User: The target is a cupin from Pseudomonadota: MRKSIRSRTFLTGAAALTLLVTTSSPVLADDGAAVEVLRTEELPGIPGKEAVMLTVTYPPGGSSMPHRHDAHVFVYVLEGSVVMQVDGEEPVTLRRGQTFHEKPSDVHRRSANASGTEPAKFLVFIVKDKGAPVSRPAE
The starting antibody Fv is: VH: QVQLQESGPGLVKPSQTLSLTCSFSGFPFDYINLAIGWIRQPSGKGLEWLAYIFWDDEKNYNPSLKSRLTISKDTSKNQVSLKITSVTAADTAVYFCARGNRARVSYWGQGTLVTVSS VL: DIQMTQSTSSLSASVGDRVTITCRASQRINKNLAWYQQKPGKAVKLLIYYASWLRSGVPSRFSGSGSGTDYTLTISSLQQEDFATYFCQQSWPKVFTFGQGTKLEIK

Structure prediction before any mutation:
């Protein structure tokens, strides 16, 4: 039976093998954006891939450094407004209910709260190689 | 690692222009919402925000001082500069370079003392 | 401009005490408030932003709370290194203003 996991920083010990994800950062954020992994699942029928669902909350004025995922990434805005831009495309401002997609080859140039006074929160759904980090710095 | 280093004249005479330079390193100044600017503290007193310049060259000034302040950046030198015209003894303070965003200050320099005196 | 008032300019406490520092805004600021620690000879440090968000690397004994016009910084068990001056700061909407500071002294 497949289990769903909402990762919150748990200290079970037995699954300590996954602890080494220490270097994987879900989002390269400046000034302490909150990232919460909601679910990670292997994908039967798509060998070597897994899916991750997580949320990112930006405090007012918050942003992430340029990064890449090497994955398909889908964004759904839950609260507030965010600016999203991949290299080679125009930035877009997304409000609650709007979506964004990043391809594996994309560099996410801009990811930021559009507000200096209200927080923003968005859902991220990622289909990536099993065991790969959720994101890495743009090179 | 983020580093901010202030450079200033130490002593300035009344009515002159005070010029300050912040040299920064450890980050590119092209992240959205990123700002660098200046905060000052007179001896034994509180903090007063002066100005921010943003990654996209937007500038925000303290309204009470705006007519005397000019902030600018030179990204080729990794520097942000502040000029304060027509200084008086009230401008004597420690001046901090600051990096932050629209909501807060995340990194502060050690500060440089500027004394306005005849 | 929005005025930030820290009604207590100096506060004495002992190691191990629970300490609360308050800050009041002249109008509602929707939790757009940060707390800073200043010690002589050291760079000023951001502790708390958006009223209650703890900055990474700041000890968990620090916490913030408040809404509307009234905000607090709490140190749950005071340590030797916590003796410093604490400032609140608001950012609504584009202008930063600071409280005058609260100096936390030993004894």
């Amino acid at each position: 039976m497949r289990k769903s996991i909402r990762s919150r920083t748990f200290l079970t010990g037995a699954a300590a093998l996954t602890l080494l994800v220490t270097t994987s950062s879900p989002v390269l954020a400046d000034d302490g954006a909150a990232v919460e992994v909601l679910r990670t699942e292997e994908l039967p029928g798509i060998p070597g891939k897994e899916a991750v669902m997580l949320t990112v909350t930006y405090p007012p004025g918050g942003s992430s450094m340029p990064h890449r995922h090497d994955a398909h990434v889908f964004v759904y805005v839950l609260e507030g407004s965010v600016v999203m831009q991949v290299d080679g495309e125009e930035p877009v401002t997304l409000r609650r209910g709007q979506t964004f997609h990043e391809k594996p080859s994309d560099v996410h140039r801009r990811s930021a709260n559009a507000s200096g006074t209200e927080p923003a929160k968005f859902l991220v759904f990622i289909v990536k190689d099993k065991g790969a980090p959720v994101s890495r710095p743009a090179e | 690692q983020v580093q901010l280093q202030e450079s200033g004249p130490g002593l300035v005479k009344p009515s002159q222009t005070l010029s300050l330079t912040c040299s920064f390193s450890g980050f590119p100044f092209d992240y959205i919402n990123l700002a660098i600017g200046w905060i000052r503290q007179p001896s034994g007193k509180g903090l007063e925000w002066l100005a921010y310049i943003f990654w996209d060259d937007e500038k925000n000034y303290n309204p009470s001082l705006k007519s005397r302040l000019t902030i600018s950046k030179d990204t080729s030198k990794n520097q942000v500069s502040l000029k304060i015209t027509s200084v008086t003894a009230a401008d004597t303070a420690v001046y901090f370079c600051a990096r932050g965003n629209r909501a807060r200050v995340s990194y502060w320099g050690q500060g440089t003392l500027v004394t306005v005196s005849s | 401009d929005i005025q930030m008032t820290q009604s207590t300019s100096s506060l004495s406490a002992s190691v191990g005490d629970r300490v609360t520092i308050t800050c009041r805004a002249s109008q509602r600021i929707n939790k757009n408030l940060a707390w800073y620690q200043q010690k002589p000879g050291k760079a000023v440090k951001l502790l708390i932003y958006y009223a209650s968000w703890l900055r990474s690397g700041v000890p968990s004994r620090f916490s913030g709370s408040g809404s509307g016009t009234d905000y607090t910084l709490t140190i749950s068990s005071l340590q030797q290194e916590d003796f410093a001056t604490y400032f609140c700061q608001q950012s609504w909407p584009k202008v930063f203003t600071f409280g005058q500071g609260t100096k936390l002294e030993i004894k």
Where does it sit?

Expert: It covers the target's loops around Asp30, Pro60 and Thr117, plus strand residues including Val83, Arg110 and Ala112. Numbering runs sequentially along each chain. All structures and outcomes here are computed predictions, not measurements.

User: What does heavy-chain Ala103→Trp do?

Expert: The alanine rests against target Pro60. The variant is predicted to be strongly deleterious, and no reliable pose emerges. An indole probably cannot fit so close to this loop.

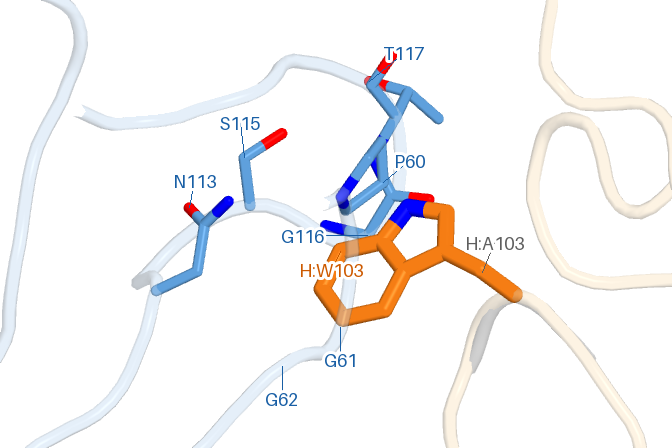
Heavy-chain Ala103→Trp is overlaid on the earlier pose near target Pro60 and Gly61, with the old side chain gray, the new orange and the target blue. Here and below, any dashes link polar atoms that lie close in one sampled model; a bond that most other predictions lack is treated as absent in the text.

User: And heavy-chain Asn33→Asp with light-chain Asn32→Phe/Tyr50→Thr?

Expert: The asparagines hydrogen-bond to the target backbone at Asn113 and Thr117, respectively, while the tyrosine lies against target Pro60 and Pro119. The modelled interface deteriorates sharply, leaving the antibody's placement uncertain. Lost hydrogen bonds or ring packing could each be responsible.

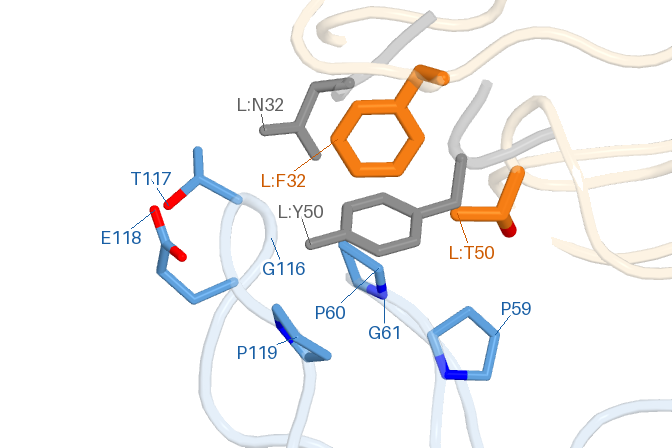
Light-chain Asn32→Phe/Tyr50→Thr appears beside target Pro60, Thr117 and Pro119.

User: What about heavy-chain Arg99→Lys?

Expert: The arginine forms a salt bridge with target Asp30. This variant outperforms the start in silico and becomes the running best. The lysine has no steady partner, and heavy-chain Tyr31 leaves target Pro66. However, heavy-chain Asn33 gains a hydrogen bond to the target's Gly62 backbone, and light-chain Arg55 pairs with target Asp31. The smaller cation may let neighbouring loops settle.

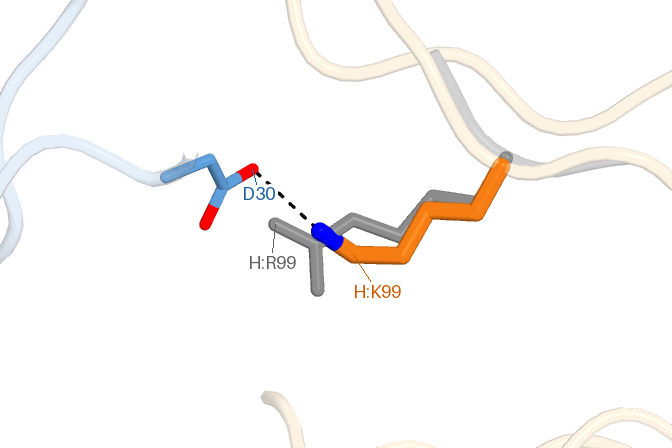
Heavy-chain Arg99→Lys is shown with target Asp30.

User: How does heavy-chain Asp30→Lys/Asn33→Gln with light-chain Tyr49→Asn fare?

Expert: The aspartate's backbone bonds to target Arg110, and the asparagine bonds to the target backbone at Gly61, Gly62 and Asn113. The tyrosine meets target Asp31 and Pro59. The variant is far inferior by the score, with no dependable pose. Glutamine may overshoot those backbone partners, though its effect is not isolated.

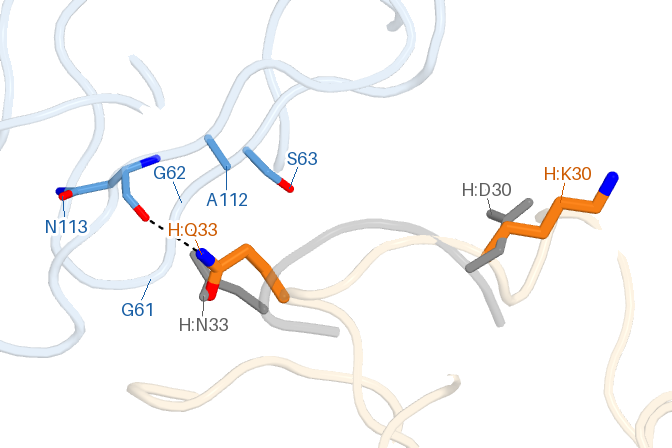
Heavy-chain Asp30→Lys/Asn33→Gln is drawn near target Gly61, Gly62 and Asn113.

User: And heavy-chain Asp56→Glu/Arg104→Ser/Ser106→Asp?

Expert: The aspartate has no lasting contact. The arginine makes a salt bridge with target Asp31 and bonds to the Pro60 backbone, while the serine hydrogen-bonds to that same Asp31. These edits are predicted to destabilize the complex greatly, and the pose is unresolved. Removing a cation while adding an acid beside target Asp31 plausibly causes repulsion.

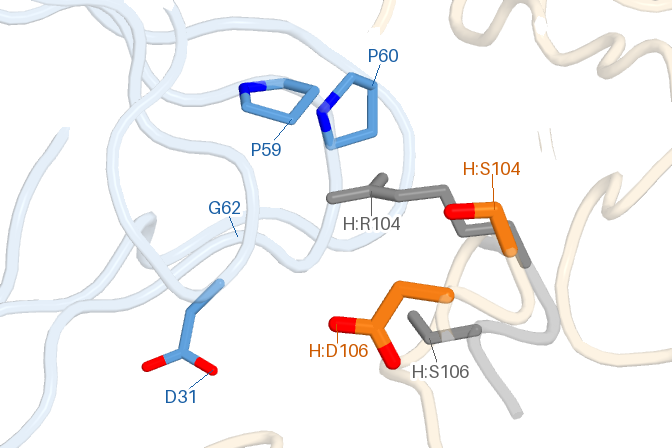
Heavy-chain Arg104→Ser/Ser106→Asp appears with target Asp31 and Pro60.

User: What of heavy-chain Ile32→Val/Arg104→Lys with light-chain Tyr50→Arg?

Expert: The isoleucine nestles against target Val83, Arg110 and Ala112, its backbone bonding to Ser63. The arginine holds target Asp31 and Pro60, and the tyrosine covers target Pro60 and Pro119. This variant underperforms badly in silico and cannot be placed with confidence. Poorer packing and shorter cationic reach may both contribute.

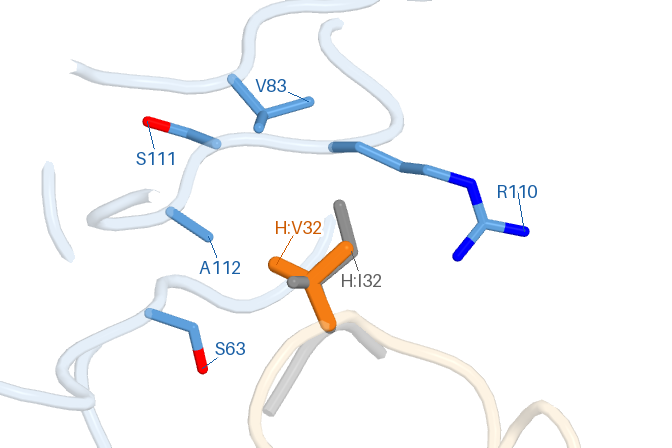
Heavy-chain Ile32→Val is overlaid on the earlier pose beside target Val83, Arg110 and Ala112.

User: What happens with light-chain Trp53→Asn?

Expert: The tryptophan spans target Ala34, Thr57 and Pro59. The edit is predicted to be deleterious. Asparagine only grazes that proline, suggesting the patch needs a broad nonpolar face.

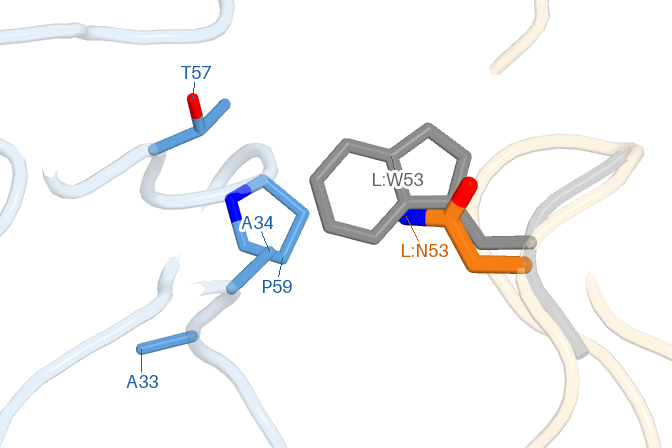
Light-chain Trp53→Asn is shown against target Ala34, Thr57 and Pro59.

User: And heavy-chain Asn101→Gln?

Expert: The asparagine sits against target Gly61 and bonds to its backbone. The modelled interface deteriorates severely, and no trustworthy pose remains. Since the amide is preserved, the extra length is the likely problem.

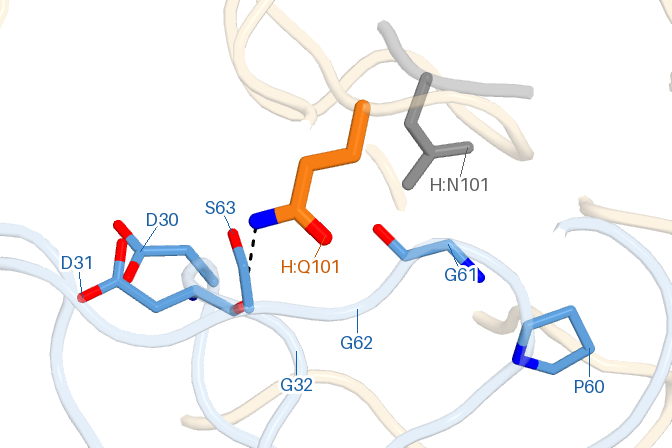
Heavy-chain Asn101→Gln appears near target Asp31 and Gly61.

User: How about heavy-chain Ser106→His?

Expert: The serine hydrogen-bonds to target Asp31. The edit is predicted to be beneficial and joins Lys99 in the running best. Histidine keeps the bond and presses against target Asp30 and Asp31, probably filling space that serine leaves open.

The pose shifts: heavy-chain Asn101 bonds to target Asp31, heavy-chain Tyr31 regains target Pro66, and light-chain Trp53 reaches target Ala33. Backbone-mediated bonds to target Asp31, Gly62 and Ser63 are lost.

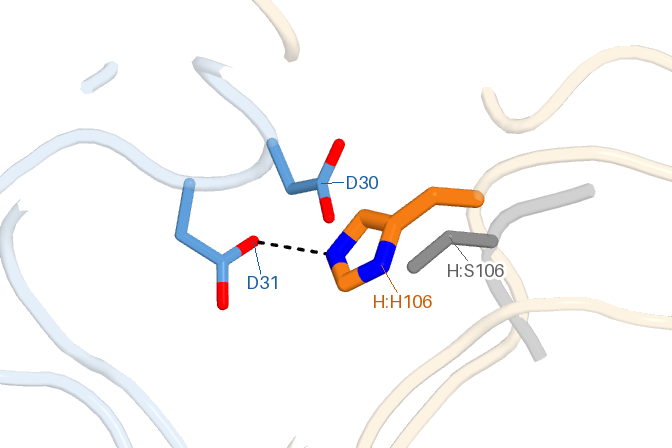
Heavy-chain Ser106→His is drawn beside target Asp30 and Asp31.

User: And heavy-chain Gly26→Ala?

Expert: The glycine just brushes target Val27. By the score, the variant is inferior to the running best. Alanine has no steady partner, and the contacts do not explain the decline.

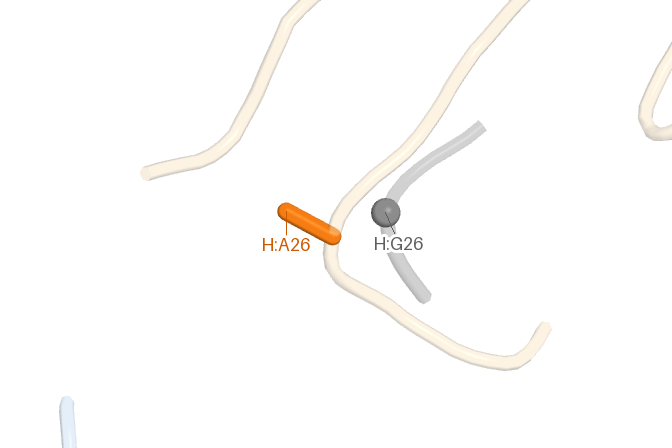
Heavy-chain Gly26→Ala is shown with no target residue close enough to draw.

User: What does heavy-chain Leu34→Val/Lys99→Arg/Arg104→Tyr do?

Expert: The leucine has no stable contact, the lysine now pairs with target Asp30, and the arginine holds target Asp31 and Pro60. The combination is predicted to destabilize the complex substantially.

Valine stays unengaged and the restored arginine keeps the Asp30 salt bridge, but tyrosine merely skims target Pro60. The pose moves, regaining a bond to target Ser63 while losing contacts at Val83, Arg110 and Gly116. Losing the Asp31 salt bridge is a plausible cause, though not an isolated one.

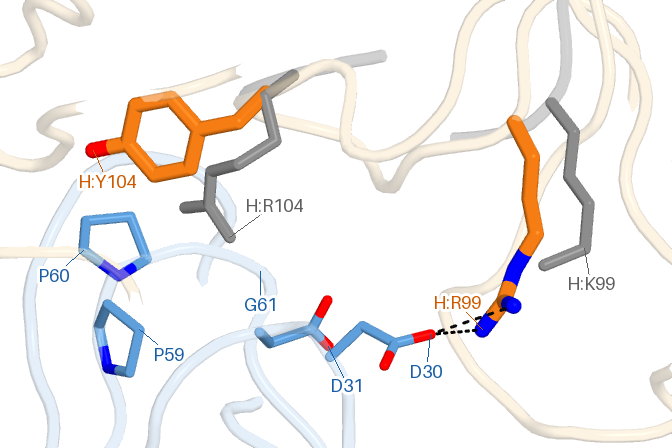
Heavy-chain Lys99→Arg/Arg104→Tyr appears with target Asp30, Asp31 and Pro60.

User: And heavy-chain Asn60→Arg with light-chain Trp92→His/Pro93→Thr?

Expert: The asparagine has no steady partner, while the tryptophan leans on target Thr117 and the proline grazes it. The modelled interface improves, so all three edits enter the running best. Histidine only brushes that threonine, the other two make no lasting contact, and heavy-chain Asn33 stops resting on target Gly61. These contacts neither explain the gain nor single out an edit.

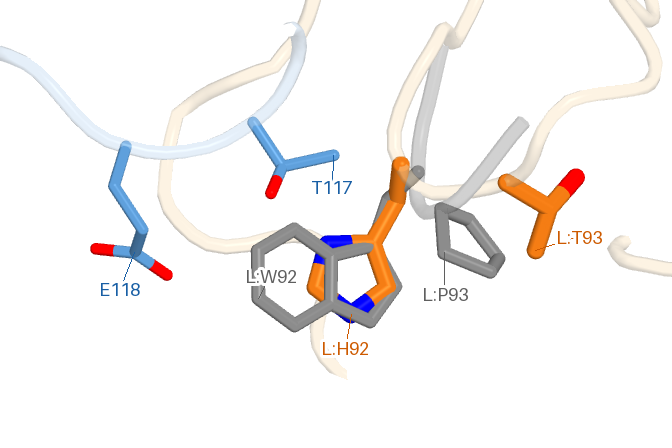
Light-chain Trp92→His/Pro93→Thr is shown near target Thr117 and Glu118.

User: What about light-chain Asn32→Ile?

Expert: The asparagine touches target Thr117 and bonds to its backbone. The variant underperforms in silico. Isoleucine contacts target Pro60 and Thr117, and light-chain Tyr50 gains target Pro59, but the added packing apparently cannot replace the hydrogen bond.

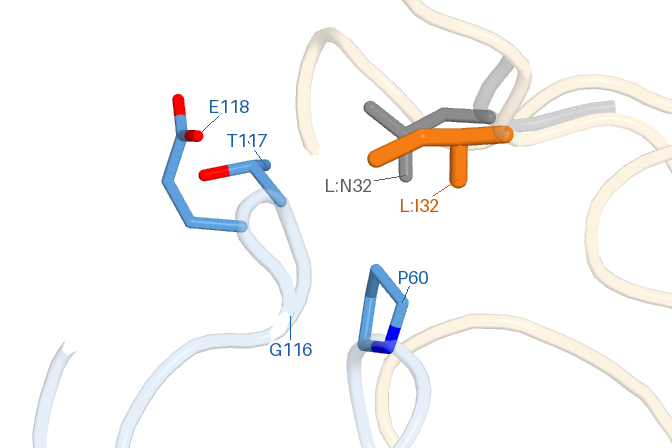
Light-chain Asn32→Ile is drawn with target Pro60 and Thr117.

User: And heavy-chain Ile32→Arg?

Expert: The isoleucine lies on target Val83, Arg110 and Ala112. This edit is predicted to be deleterious. Arginine scarcely reaches target Arg110, and the pose shifts, separating heavy-chain Tyr31 from target Met65 and light-chain Trp53 from target Thr57. A cation probably sits poorly on a nonpolar patch beside another arginine.

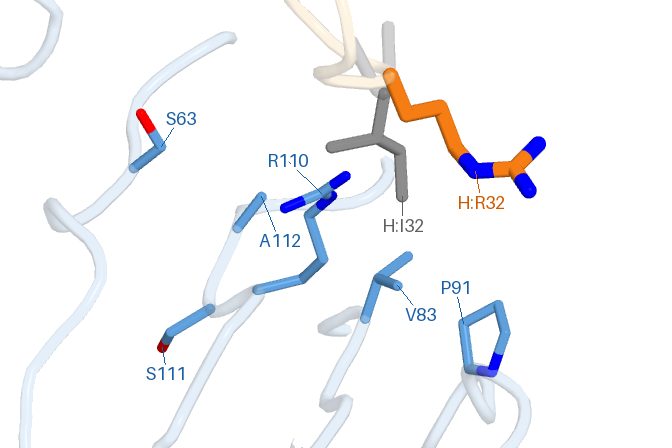
Heavy-chain Ile32→Arg appears beside target Val83, Arg110 and Ala112.

User: Which design is best overall?

Expert: It carries heavy-chain Asn60→Arg/Arg99→Lys/Ser106→His and light-chain Trp92→His/Pro93→Thr. It is far superior to the start by the score, with a confidently predicted interface.

Its sequence is: VH: QVQLQESGPGLVKPSQTLSLTCSFSGFPFDYINLAIGWIRQPSGKGLEWLAYIFWDDEKRYNPSLKSRLTISKDTSKNQVSLKITSVTAADTAVYFCAKGNRARVHYWGQGTLVTVSS VL: DIQMTQSTSSLSASVGDRVTITCRASQRINKNLAWYQQKPGKAVKLLIYYASWLRSGVPSRFSGSGSGTDYTLTISSLQQEDFATYFCQQSHTKVFTFGQGTKLEIK

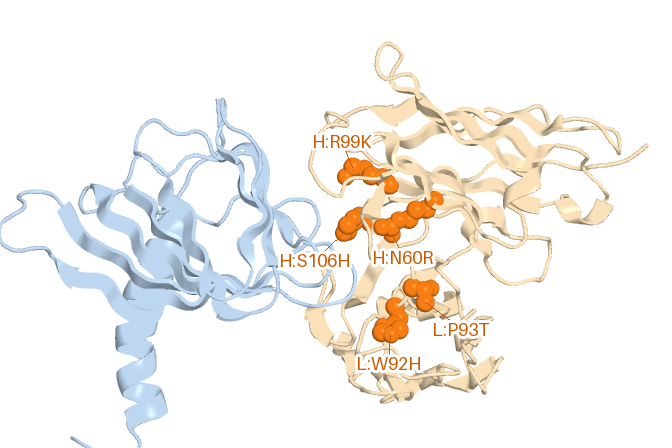
The whole complex shows the target pale blue, the antibody pale orange and the side chains that differ from the start as orange spheres.

User: What does this target want from a binder?

Expert: At the target's acidic Asp30 and Asp31, the predictions favor cationic or hydrogen-bonding partners: heavy-chain Lys99, Arg104 and His106. For its exposed backbone, they favor short amides: heavy-chain Asn33 and Asn101, and light-chain Asn32. They also favor nonpolar heavy-chain Ile32 on target Val83 and Ala112, and aromatic light-chain Tyr49, Tyr50 and Trp53 around target Pro59 and Pro60. Support for heavy-chain Asn33 and Arg104 and both tyrosines rests only on contacts and combined edits.

The predictions disfavor great bulk at heavy-chain 103, extra length at 101, arginine at 32 and alanine at 26. On the light chain, they disfavor giving up the ring at 53 or trading the hydrogen bond at 32 for packing.